The target was the SurA N-terminal domain-containing protein from Staphylococcus aureus.

Target sequence: GAQGSRLPSPDELRRQVLDALIDEKVQLSYARNMGMNVGDAELDSAIENIAAQNQLSLAELRQRMAVDGLDYDRYRTSLREQILVQRLRE

Starting nanobody, numbered sequentially along the chain: QVQLVETGGGLVQPGGSLRLSCTASGFTFSLNDFTWYRQAPGKQRELVAVIYSDGSSTNYTDSVRGRFTISRDNTKNMVYLQMNSLKPEDTAVYYCNVGPYFSWGQGTQVTVSS

The predicted pose of the binder on its target:
């Protein structure tokens, strides 16, 4: 049998696998393959918190994005992906 | 800690060029869209340019289209704004923003004056 240093904990091993993944798209696919998800209610709460940090309501944030020609659905998708990857790394 | 730091502002003559840089840390850079906004004295902050997470899709406000170029370097966590053919109306504090609205930098002053 092999003799060596202590094995990493399950959490340490998970981080080692994530550190080996170079491309964030690979990390995103990995998280999704594990069944990880960010629901609409959770995402709405996150967006409301961002709006509040800018002293805006959700409606005001959406209005400012519309004035700027920025796509709200795109914004939601990007934020969902950011949350998913962050959750995977934790 | 999400952190955005703008650099590269300064005083330049009309027709001149500047390159603004934004250094970002504390979040997954490659998954985020980045924007440049600017705010002239007495005016509301306005969008200048956006670069999307796919690295090549961009858009610009009409007043800068063809003169400004937004770009990103995911290996250095940097966003850039190349500003050519500068005009006095481009005078403003320029802000880098992730998102939009997720986080703001401190801003860098650009002054275009003869």
């Amino acid at each position: 049998g092999a003799q060596g240093s202590r094995l990493p904990s399950p959490d340490e091993l998970r981080r080692q696998v994530l550190d080996a993944l170079i491309d964030e798209k690979v990390q995103l696919s990995y998280a999704r393959n594990m069944g990880m998800n960010v629901g609409d209610a959770e995402l709405d709460s996150a967006i409301e918190n961002i709006a509040a940090q800018n002293q805006l309501s959700l409606a005001e944030l959406r209005q400012r994005m519309a004035v700027d020609g920025l796509d709200y659905d795109r914004y939601r998708t990007s934020l969902r992906e950011q949350i998913l990857v962050q959750r995977l790394r934790e | 800690q999400v952190q955005l730091v703008e650099t590269g502002g300064g005083l330049v003559q009309p027709g001149g060029s500047l390159r603004l840089s934004c250094t970002a840390s504390g979040f997954t850079f490659s998954l985020n869209d980045f924007t440049w906004y600017r705010q002239a004295p007495g005016k509301q902050r306005e969008l200048v340019a956006v670069i999307y997470s796919d690295g090549s899709s961009t858009n610009y406000t009409d007043s800068v289209r063809g003169r400004f170029t937004i770009s990103r370097d995911n290996t250095k966590n940097m966003v850039y704004l190349q500003m050519n053919s500068l005009k006095p109306e481009d005078t403003a504090v320029y802000y880098c923003n992730v998102g939009p609205y997720f986080s703001w930098g401190q801003g860098t002053q650009v002054t275009v004056s003869s």

All structures and effects on binding described here came from computational prediction, and none was measured.

## Variant 1

Thr28Ile, in the nanobody's CDR1, left predicted affinity essentially unchanged from the starting design, which served as the reference. Threonine had packed only against target Glu24, while the greasier isoleucine also reached Gln82, Val85, Gln86 and Arg89. Binder residues Leu31 and Asn32 gained hydrogen bonds to target Ser78. These contacts do not explain the flat result, and the mutation was set aside.

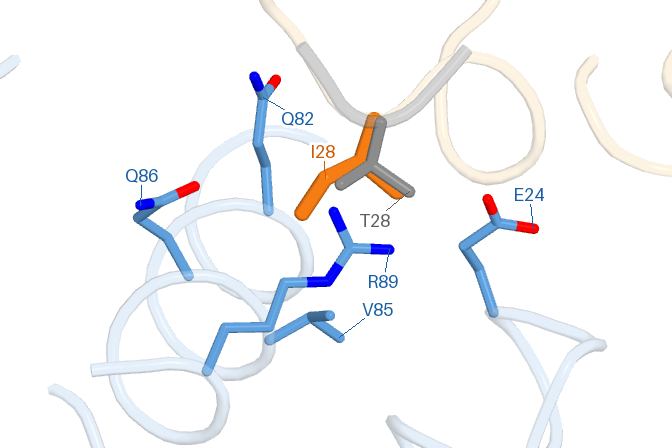
Thr28Ile, with the old side chain in gray, the new one in orange, and target residues Glu24, Gln82, Val85, Gln86 and Arg89 in blue. These views use one predicted model apiece and draw its polar contacts as dashes; the discussion ignores those that don't recur across predictions.

## Variant 2

Ser30Asn and Asp33Ser in CDR1, with Tyr52Trp in CDR2, made no real difference to predicted binding and were not kept. Asn30 still hydrogen-bonded to target Glu24, through its backbone, and Trp52 lay against target Arg74 as tyrosine had. Arg74 lost its salt bridge to binder Asp33 and its hydrogen bond to Ser53, but paired with binder Asp54 instead, which may have compensated.

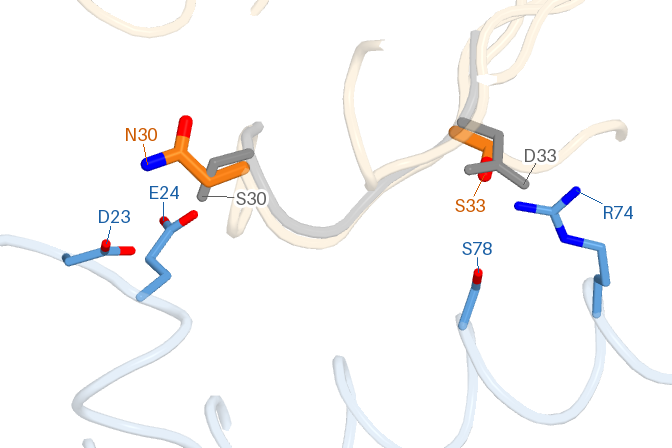
Ser30Asn and Asp33Ser with target Asp23, Glu24, Arg74 and Ser78.

## Variant 3

Pro100Leu, in CDR3, was predicted to weaken binding and was dropped. Proline had rested on a hydrophobic patch formed by target Met65, Leu70 and Tyr75. Leucine kept the packing and backbone hydrogen bond with Tyr75 but shifted toward Ser78 and Leu79. Uncovering Met65 and Leu70 was a plausible cost, as was the loss of binder Ser53's hydrogen bond to target Arg74.

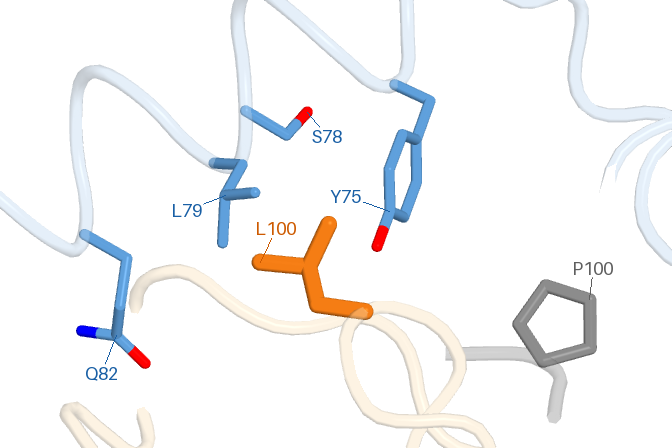
Pro100Leu with target Tyr75, Ser78, Leu79 and Gln82, the old binder overlaid on the new pose.

## Variant 4

With Ser30Leu, Leu31Pro and Tyr52Trp, predicted affinity decreased, and the reference stood. The complex could not be modelled reliably, so the new contacts were unknown. Leucine lacks the hydroxyl that Ser30 could offer target Glu24, and proline constrains the backbone where Leu31 had packed on target Glu24, Glu81 and Val85. Either might have mattered, but the mutations were not separated.

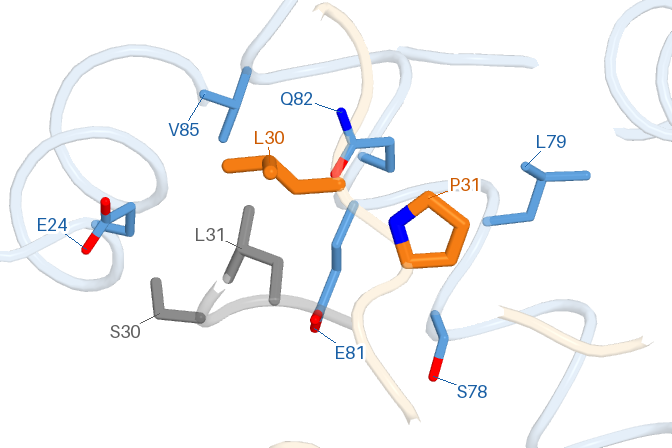
Leu31Pro and Ser30Leu placed on the reference pose, near target Glu24, Glu81, Gln82 and Val85.

## Variant 5

Thr28Ile, Pro100Lys and Tyr101Phe together caused a large decrease in predicted affinity and were discarded. No dependable pose emerged. Thr28Ile had been harmless alone, and Tyr101Phe removed only a hydroxyl. Suspicion therefore fell on the charged lysine replacing a proline that sat on target Met65, Leu70 and Tyr75, though it was not tested alone.

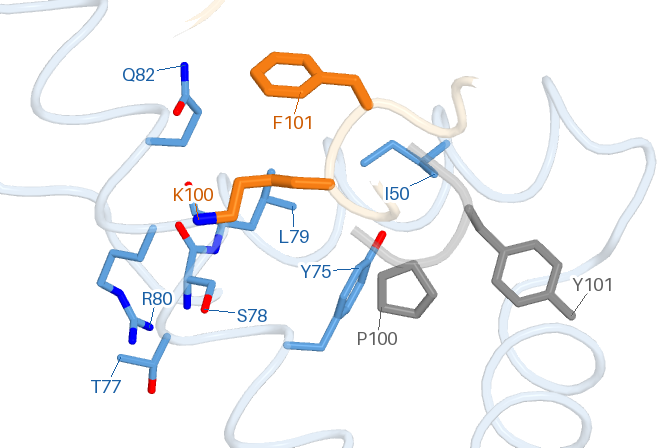
Tyr101Phe and Pro100Lys placed on the reference pose, near target Ile50, Tyr75, Ser78, Leu79 and Gln82.

## Variant 6

The CDR2 mutations Tyr52Phe, Ser53Leu and Asp54Leu were predicted to weaken binding greatly and were not retained. In the reference, Tyr52 packed on target Arg74, Ser53 hydrogen-bonded to it and Asp54 lay at its edge. The variant's placement was uncertain, but stripping these polar groups from beside a positive charge was probably unfavorable.

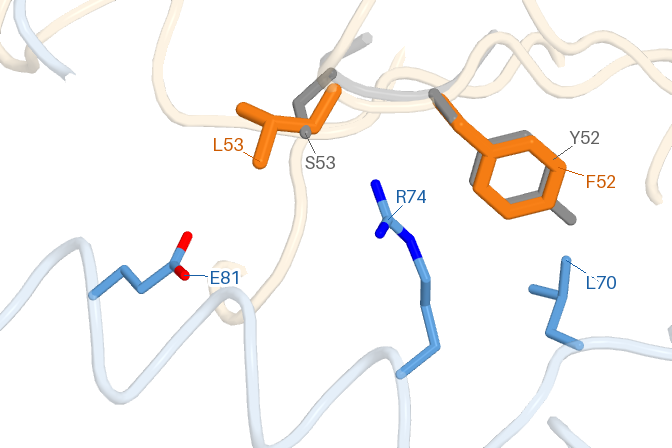
Ser53Leu and Tyr52Phe placed on the reference pose, near target Leu70, Arg74 and Glu81.

## Variant 7

Ser30Asp had little effect on predicted affinity, so serine stayed. The aspartate brought a negative charge close to target Glu24, yet packed against it and formed a backbone hydrogen bond. Binder Leu31 added its own backbone bond to Glu24, and Thr28 gained packing on target Val85. These gains may have offset the repulsion.

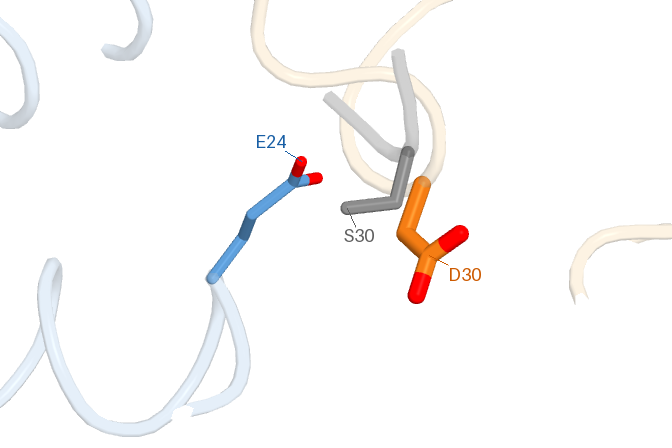
Ser30Asp beside target Glu24.

## Variant 8

Predicted affinity decreased with Leu31Asn, Asp33Glu and Ser53Gln, which were all dropped. Asn31 gave up leucine's packing on target Glu24, Glu81 and Val85 for a backbone hydrogen bond to Ser78. The longer Glu33 and Gln53 only grazed target Arg74, losing the salt bridge and hydrogen bond, and framework Tyr37 lost its hydrogen bond to target Asp68. Keeping the charge at position 33 did not preserve the pairing, although no single loss could be blamed.

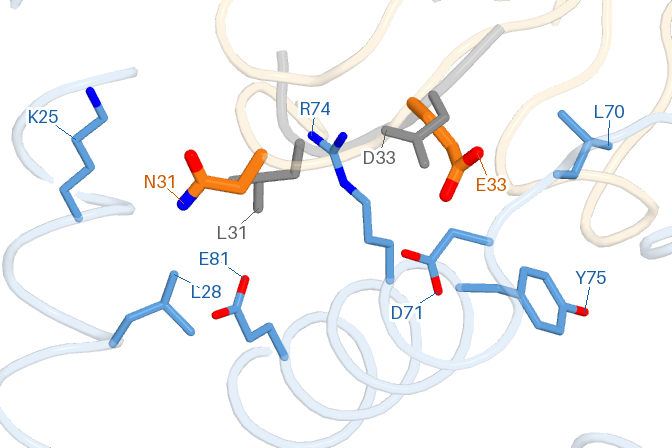
Leu31Asn and Asp33Glu with target Lys25, Leu28, Arg74, Tyr75 and Glu81.

## Variant 9

Pro100His left predicted binding about level and was not adopted. Like proline, histidine packed on target Met65, Leu70 and Tyr75 and made the backbone hydrogen bond to Tyr75. Proline itself thus appeared dispensable, provided the patch stayed covered.

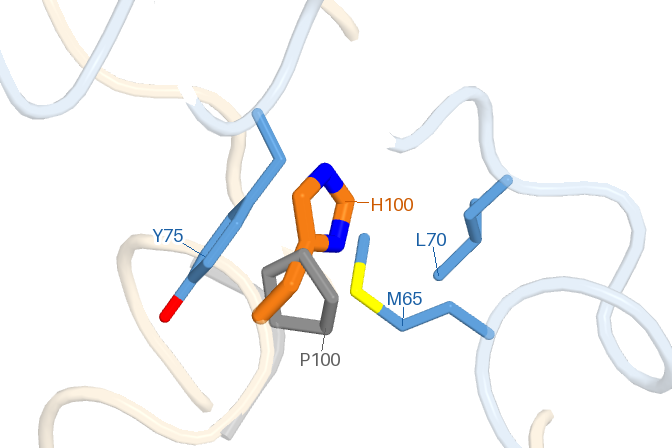
Pro100His against target Met65, Leu70 and Tyr75.

## Variant 10

Leu31Lys was predicted to weaken binding, and leucine was retained. A positive charge might seem suited to target Glu24 and Glu81, but the variant yielded no trustworthy pose. Leucine had packed against those glutamates and Val85, and the long, charged lysine presumably fitted that space poorly.

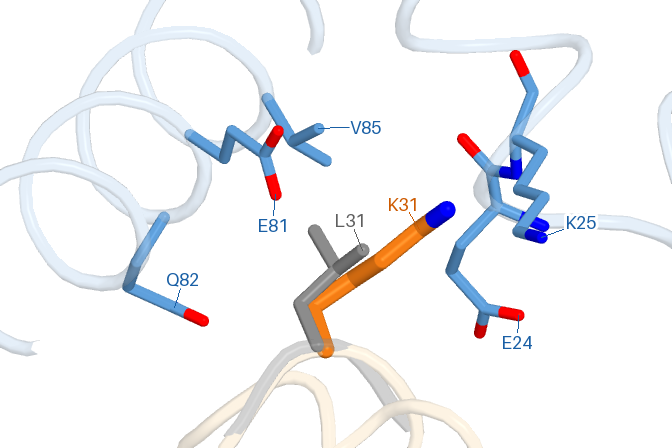
Leu31Lys placed on the reference pose, near target Glu24, Lys25, Glu81, Gln82 and Val85.

## Variant 11

Tyr101Leu, in CDR3, barely moved predicted affinity and was not kept. Tyrosine had packed on target Asn54, Leu56, Leu61 and Arg64, with a backbone hydrogen bond to Asn54, whereas leucine only brushed Ile50 and Asn54. Its neighbors may have made up the difference, as binder Pro100 gained packing on target Leu79 and Phe102 on target Met65.

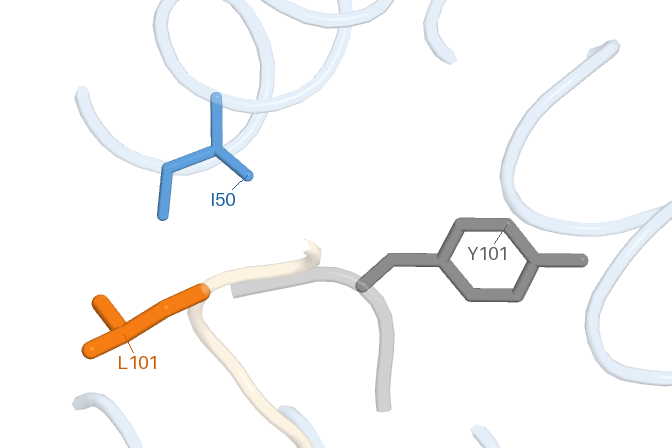
Tyr101Leu near target Ile50, the old binder overlaid on the new pose.

## Variant 12

Gly99Leu, in CDR3, produced a large increase in predicted affinity, and this variant became the reference. Glycine, lacking a side chain, had hardly reached target Tyr75. Leucine packed on Leu70, a loop residue of the target, while binder Pro100 gained packing along the helix at target Ser78, Leu79 and Gln82.

Binder Tyr101 left target Leu61 and Arg64 and now lay on Gln82, and Thr28 drew away from target Glu24. The benefit probably came from both the added hydrophobic side chain and the reseating of CDR3.

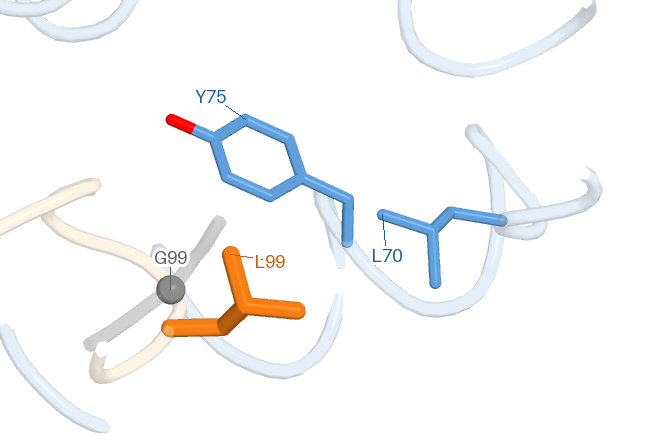
Gly99Leu with target Leu70 and Tyr75.

## Variant 13

Phe29Trp, Leu31Arg and Asn32Thr, all in CDR1, decreased predicted affinity relative to the new reference and were discarded. Arg31 formed a salt bridge with target Glu81 but abandoned Glu24, Lys25 and Leu28, where leucine had packed in this reference. Trp29 and Thr32 stayed marginal, like the residues they replaced, and framework Tyr37 lost its packing on target Asp68. The salt bridge was apparently too little to cover the losses.

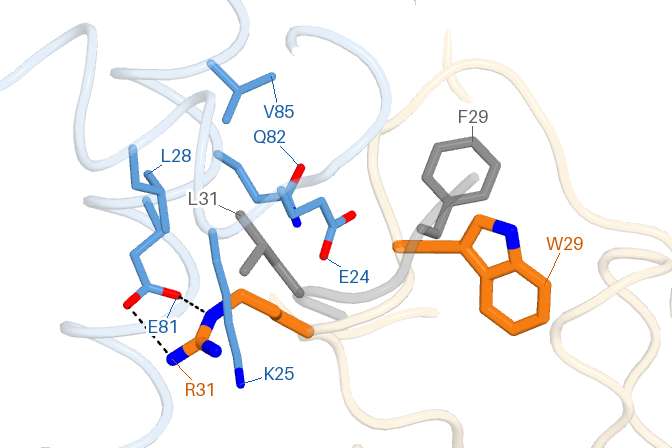
Leu31Arg and Phe29Trp with target Glu24, Lys25, Leu28, Glu81, Gln82 and Val85.

## Variant 14

Predicted binding held steady with Phe29His, Leu31Ser and Ser53Asp, and the reference was unchanged. Ser31 traded leucine's packing for a hydrogen bond to target Glu24, His29 gained packing on target Gln82, and Asp53 turned the hydrogen bond with target Arg74 into a salt bridge. Leucine was therefore not essential at position 31, at least alongside these possible compensations.

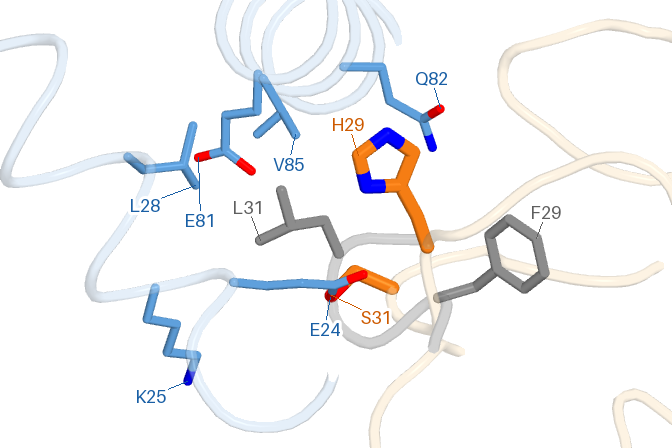
Leu31Ser and Phe29His with target Glu24, Lys25, Leu28, Glu81, Gln82 and Val85.

## Variant 15

Ser30Glu, Ser53Gln and Tyr101Asp gave no appreciable change in predicted affinity and were not carried forward. Glu30 sat near the like charges of target Asp23 and Glu24, Gln53 lost the hydrogen bond to target Arg74, and Asp101 hydrogen-bonded to target Gln82 where tyrosine had packed. Binder Phe102 moved from target Ile50, Met65 and Tyr75 to Asn54, while Leu99 gained packing on Tyr75. The contacts did not show why so many losses were tolerated.

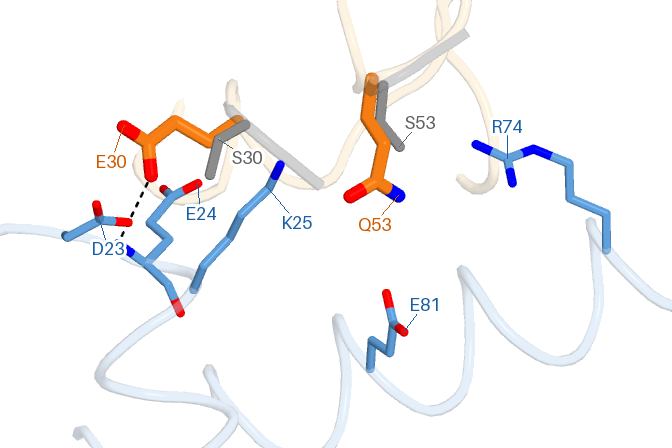
Ser30Glu and Ser53Gln with target Asp23, Glu24, Lys25, Arg74 and Glu81.

## Variant 16

Thr28Ile, Asn32Ser and Tyr101Phe were predicted to strengthen binding, and all three joined Gly99Leu in the reference. Where threonine had scarcely met target Glu24, Ile28 packed on Glu24, Gln82, Val85, Gln86 and Arg89 and made a backbone hydrogen bond to Gln82. Ser32 also hydrogen-bonded to Gln82, which asparagine had only skimmed, and Phe101 kept tyrosine's packing there. Binder Leu99 extended to target Tyr75.

A closer fit around Gln82 was a likely reason for the gain. Thr28Ile alone had been neutral in the starting design, and no mutation could be credited individually.

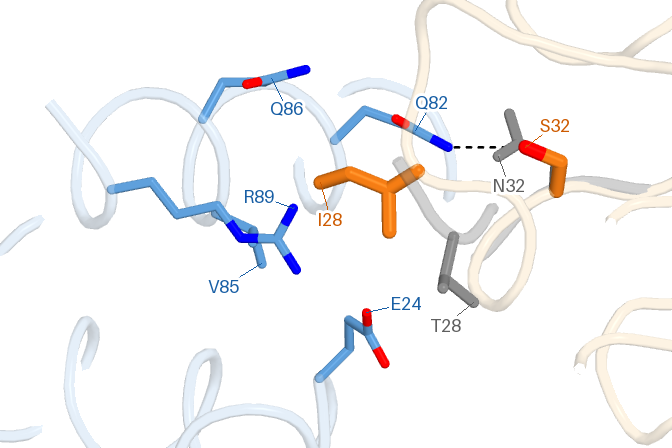
Thr28Ile and Asn32Ser with target Glu24, Gln82, Val85, Gln86 and Arg89, the old binder overlaid on the new pose.

## Variant 17

Leu31His, Pro100Arg and Phe102Asn sharply decreased predicted affinity and were rejected. The binder could not be placed with confidence. In the reference, Leu31 packed on target Glu24, Glu81 and Val85, Pro100 on Tyr75, Ser78, Leu79 and Gln82, and Phe102 on Ile50, Leu61, Met65 and Tyr75. Making all these nonpolar residues polar or charged probably disrupted too much of the interface at once.

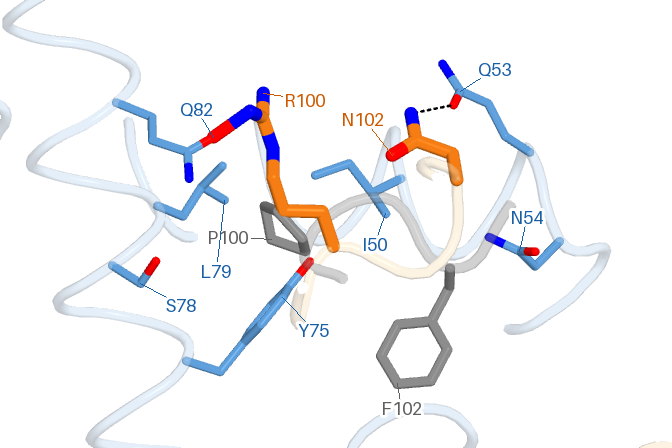
Phe102Asn and Pro100Arg with target Ile50, Asn54, Tyr75, Ser78, Leu79 and Gln82.

## Variant 18

Ile28Val left predicted affinity much as it was, and isoleucine stayed. The shorter valine no longer reached target Gln86 or Arg89 but kept the packing on Glu24, Gln82 and Val85 and the backbone hydrogen bond to Gln82. The outer contacts thus seemed to contribute little.

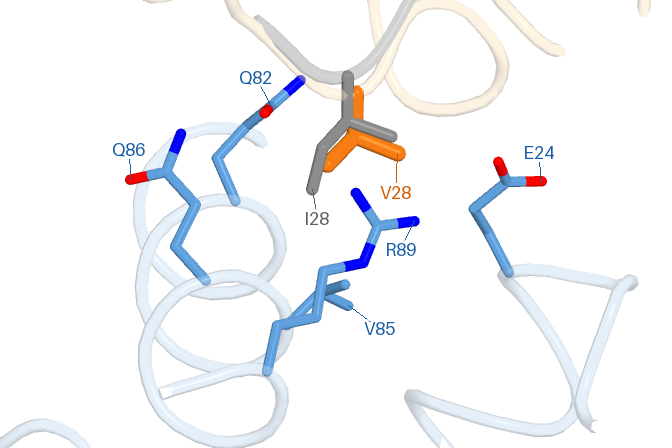
Ile28Val with target Glu24, Gln82, Val85, Gln86 and Arg89.

## Variant 19

Leu99His was predicted to weaken binding and was not kept. Histidine still packed on target Tyr75 but exchanged Leu70 for Met65, leaving framework Leu47 to contact Leu70. Binder Phe102 slid from target Ile50, Met65 and Tyr75 to Asn54. The more polar ring probably suited this hydrophobic patch less well than leucine and may have displaced Phe102.

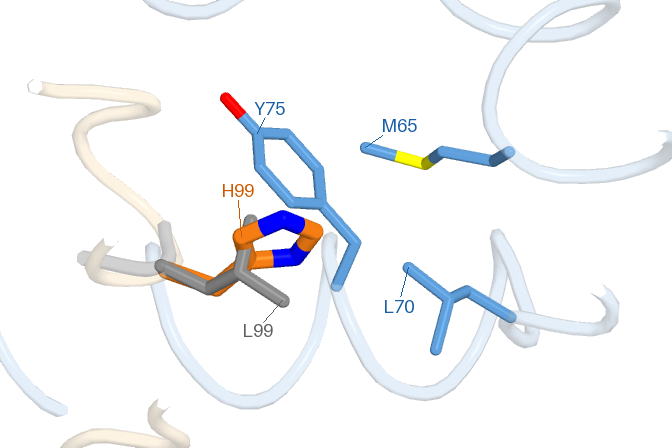
Leu99His with target Met65, Leu70 and Tyr75.

## The final design and what the target wants

The best design was variant 16, carrying Thr28Ile, Asn32Ser, Gly99Leu and Tyr101Phe. Its predicted affinity was far higher than the starting design's, and its interface was modelled with confidence.

Final sequence: QVQLVETGGGLVQPGGSLRLSCTASGFIFSLSDFTWYRQAPGKQRELVAVIYSDGSSTNYTDSVRGRFTISRDNTKNMVYLQMNSLKPEDTAVYYCNVLPFFSWGQGTQVTVSS

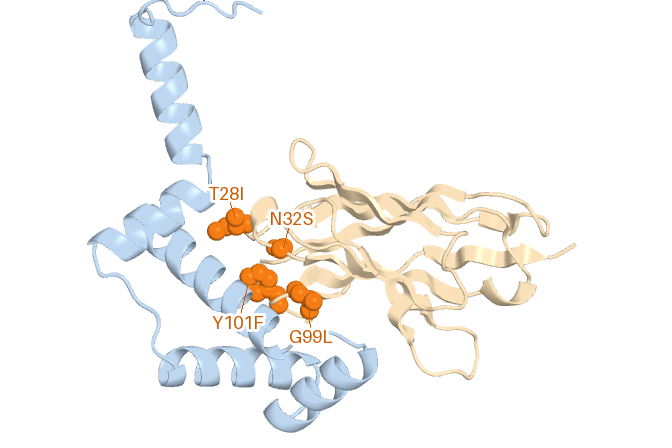
The final complex, with the target in pale blue, the binder in pale orange and the side chains that differ from the start as orange spheres.

The predictions favored, above all, nonpolar CDR3 residues over the target's hydrophobic surface. Leucine at binder position 99, on target Leu70 and Tyr75, did better than glycine or histidine. Pro100 lay along target Tyr75, Ser78, Leu79 and Gln82, and Phe102 covered Ile50, Leu61, Met65 and Tyr75. Position 101 was more permissive.

In CDR1, the favored combination put a branched hydrophobic residue at 28, either isoleucine or valine, against target Val85, with Ser32 hydrogen-bonding to target Gln82. Leucine was the safest choice at 31, while position 30 tolerated several polar residues. Target Arg74 was best met by short polar or acidic side chains, such as Asp33 and Ser53, with an aromatic ring at 52. Framework Tyr37 and Leu47 on target Asp68, and Trp104 on target Asn54, completed the interface but were never varied.

The predictions argued against lysine or arginine at 31 despite the nearby glutamates, against leucine or a positive charge at 100, and against an all-nonpolar stretch at 52 to 54. Of these, only Leu31Lys and Pro100Leu were tested alone, so the other warnings rested on combined mutations.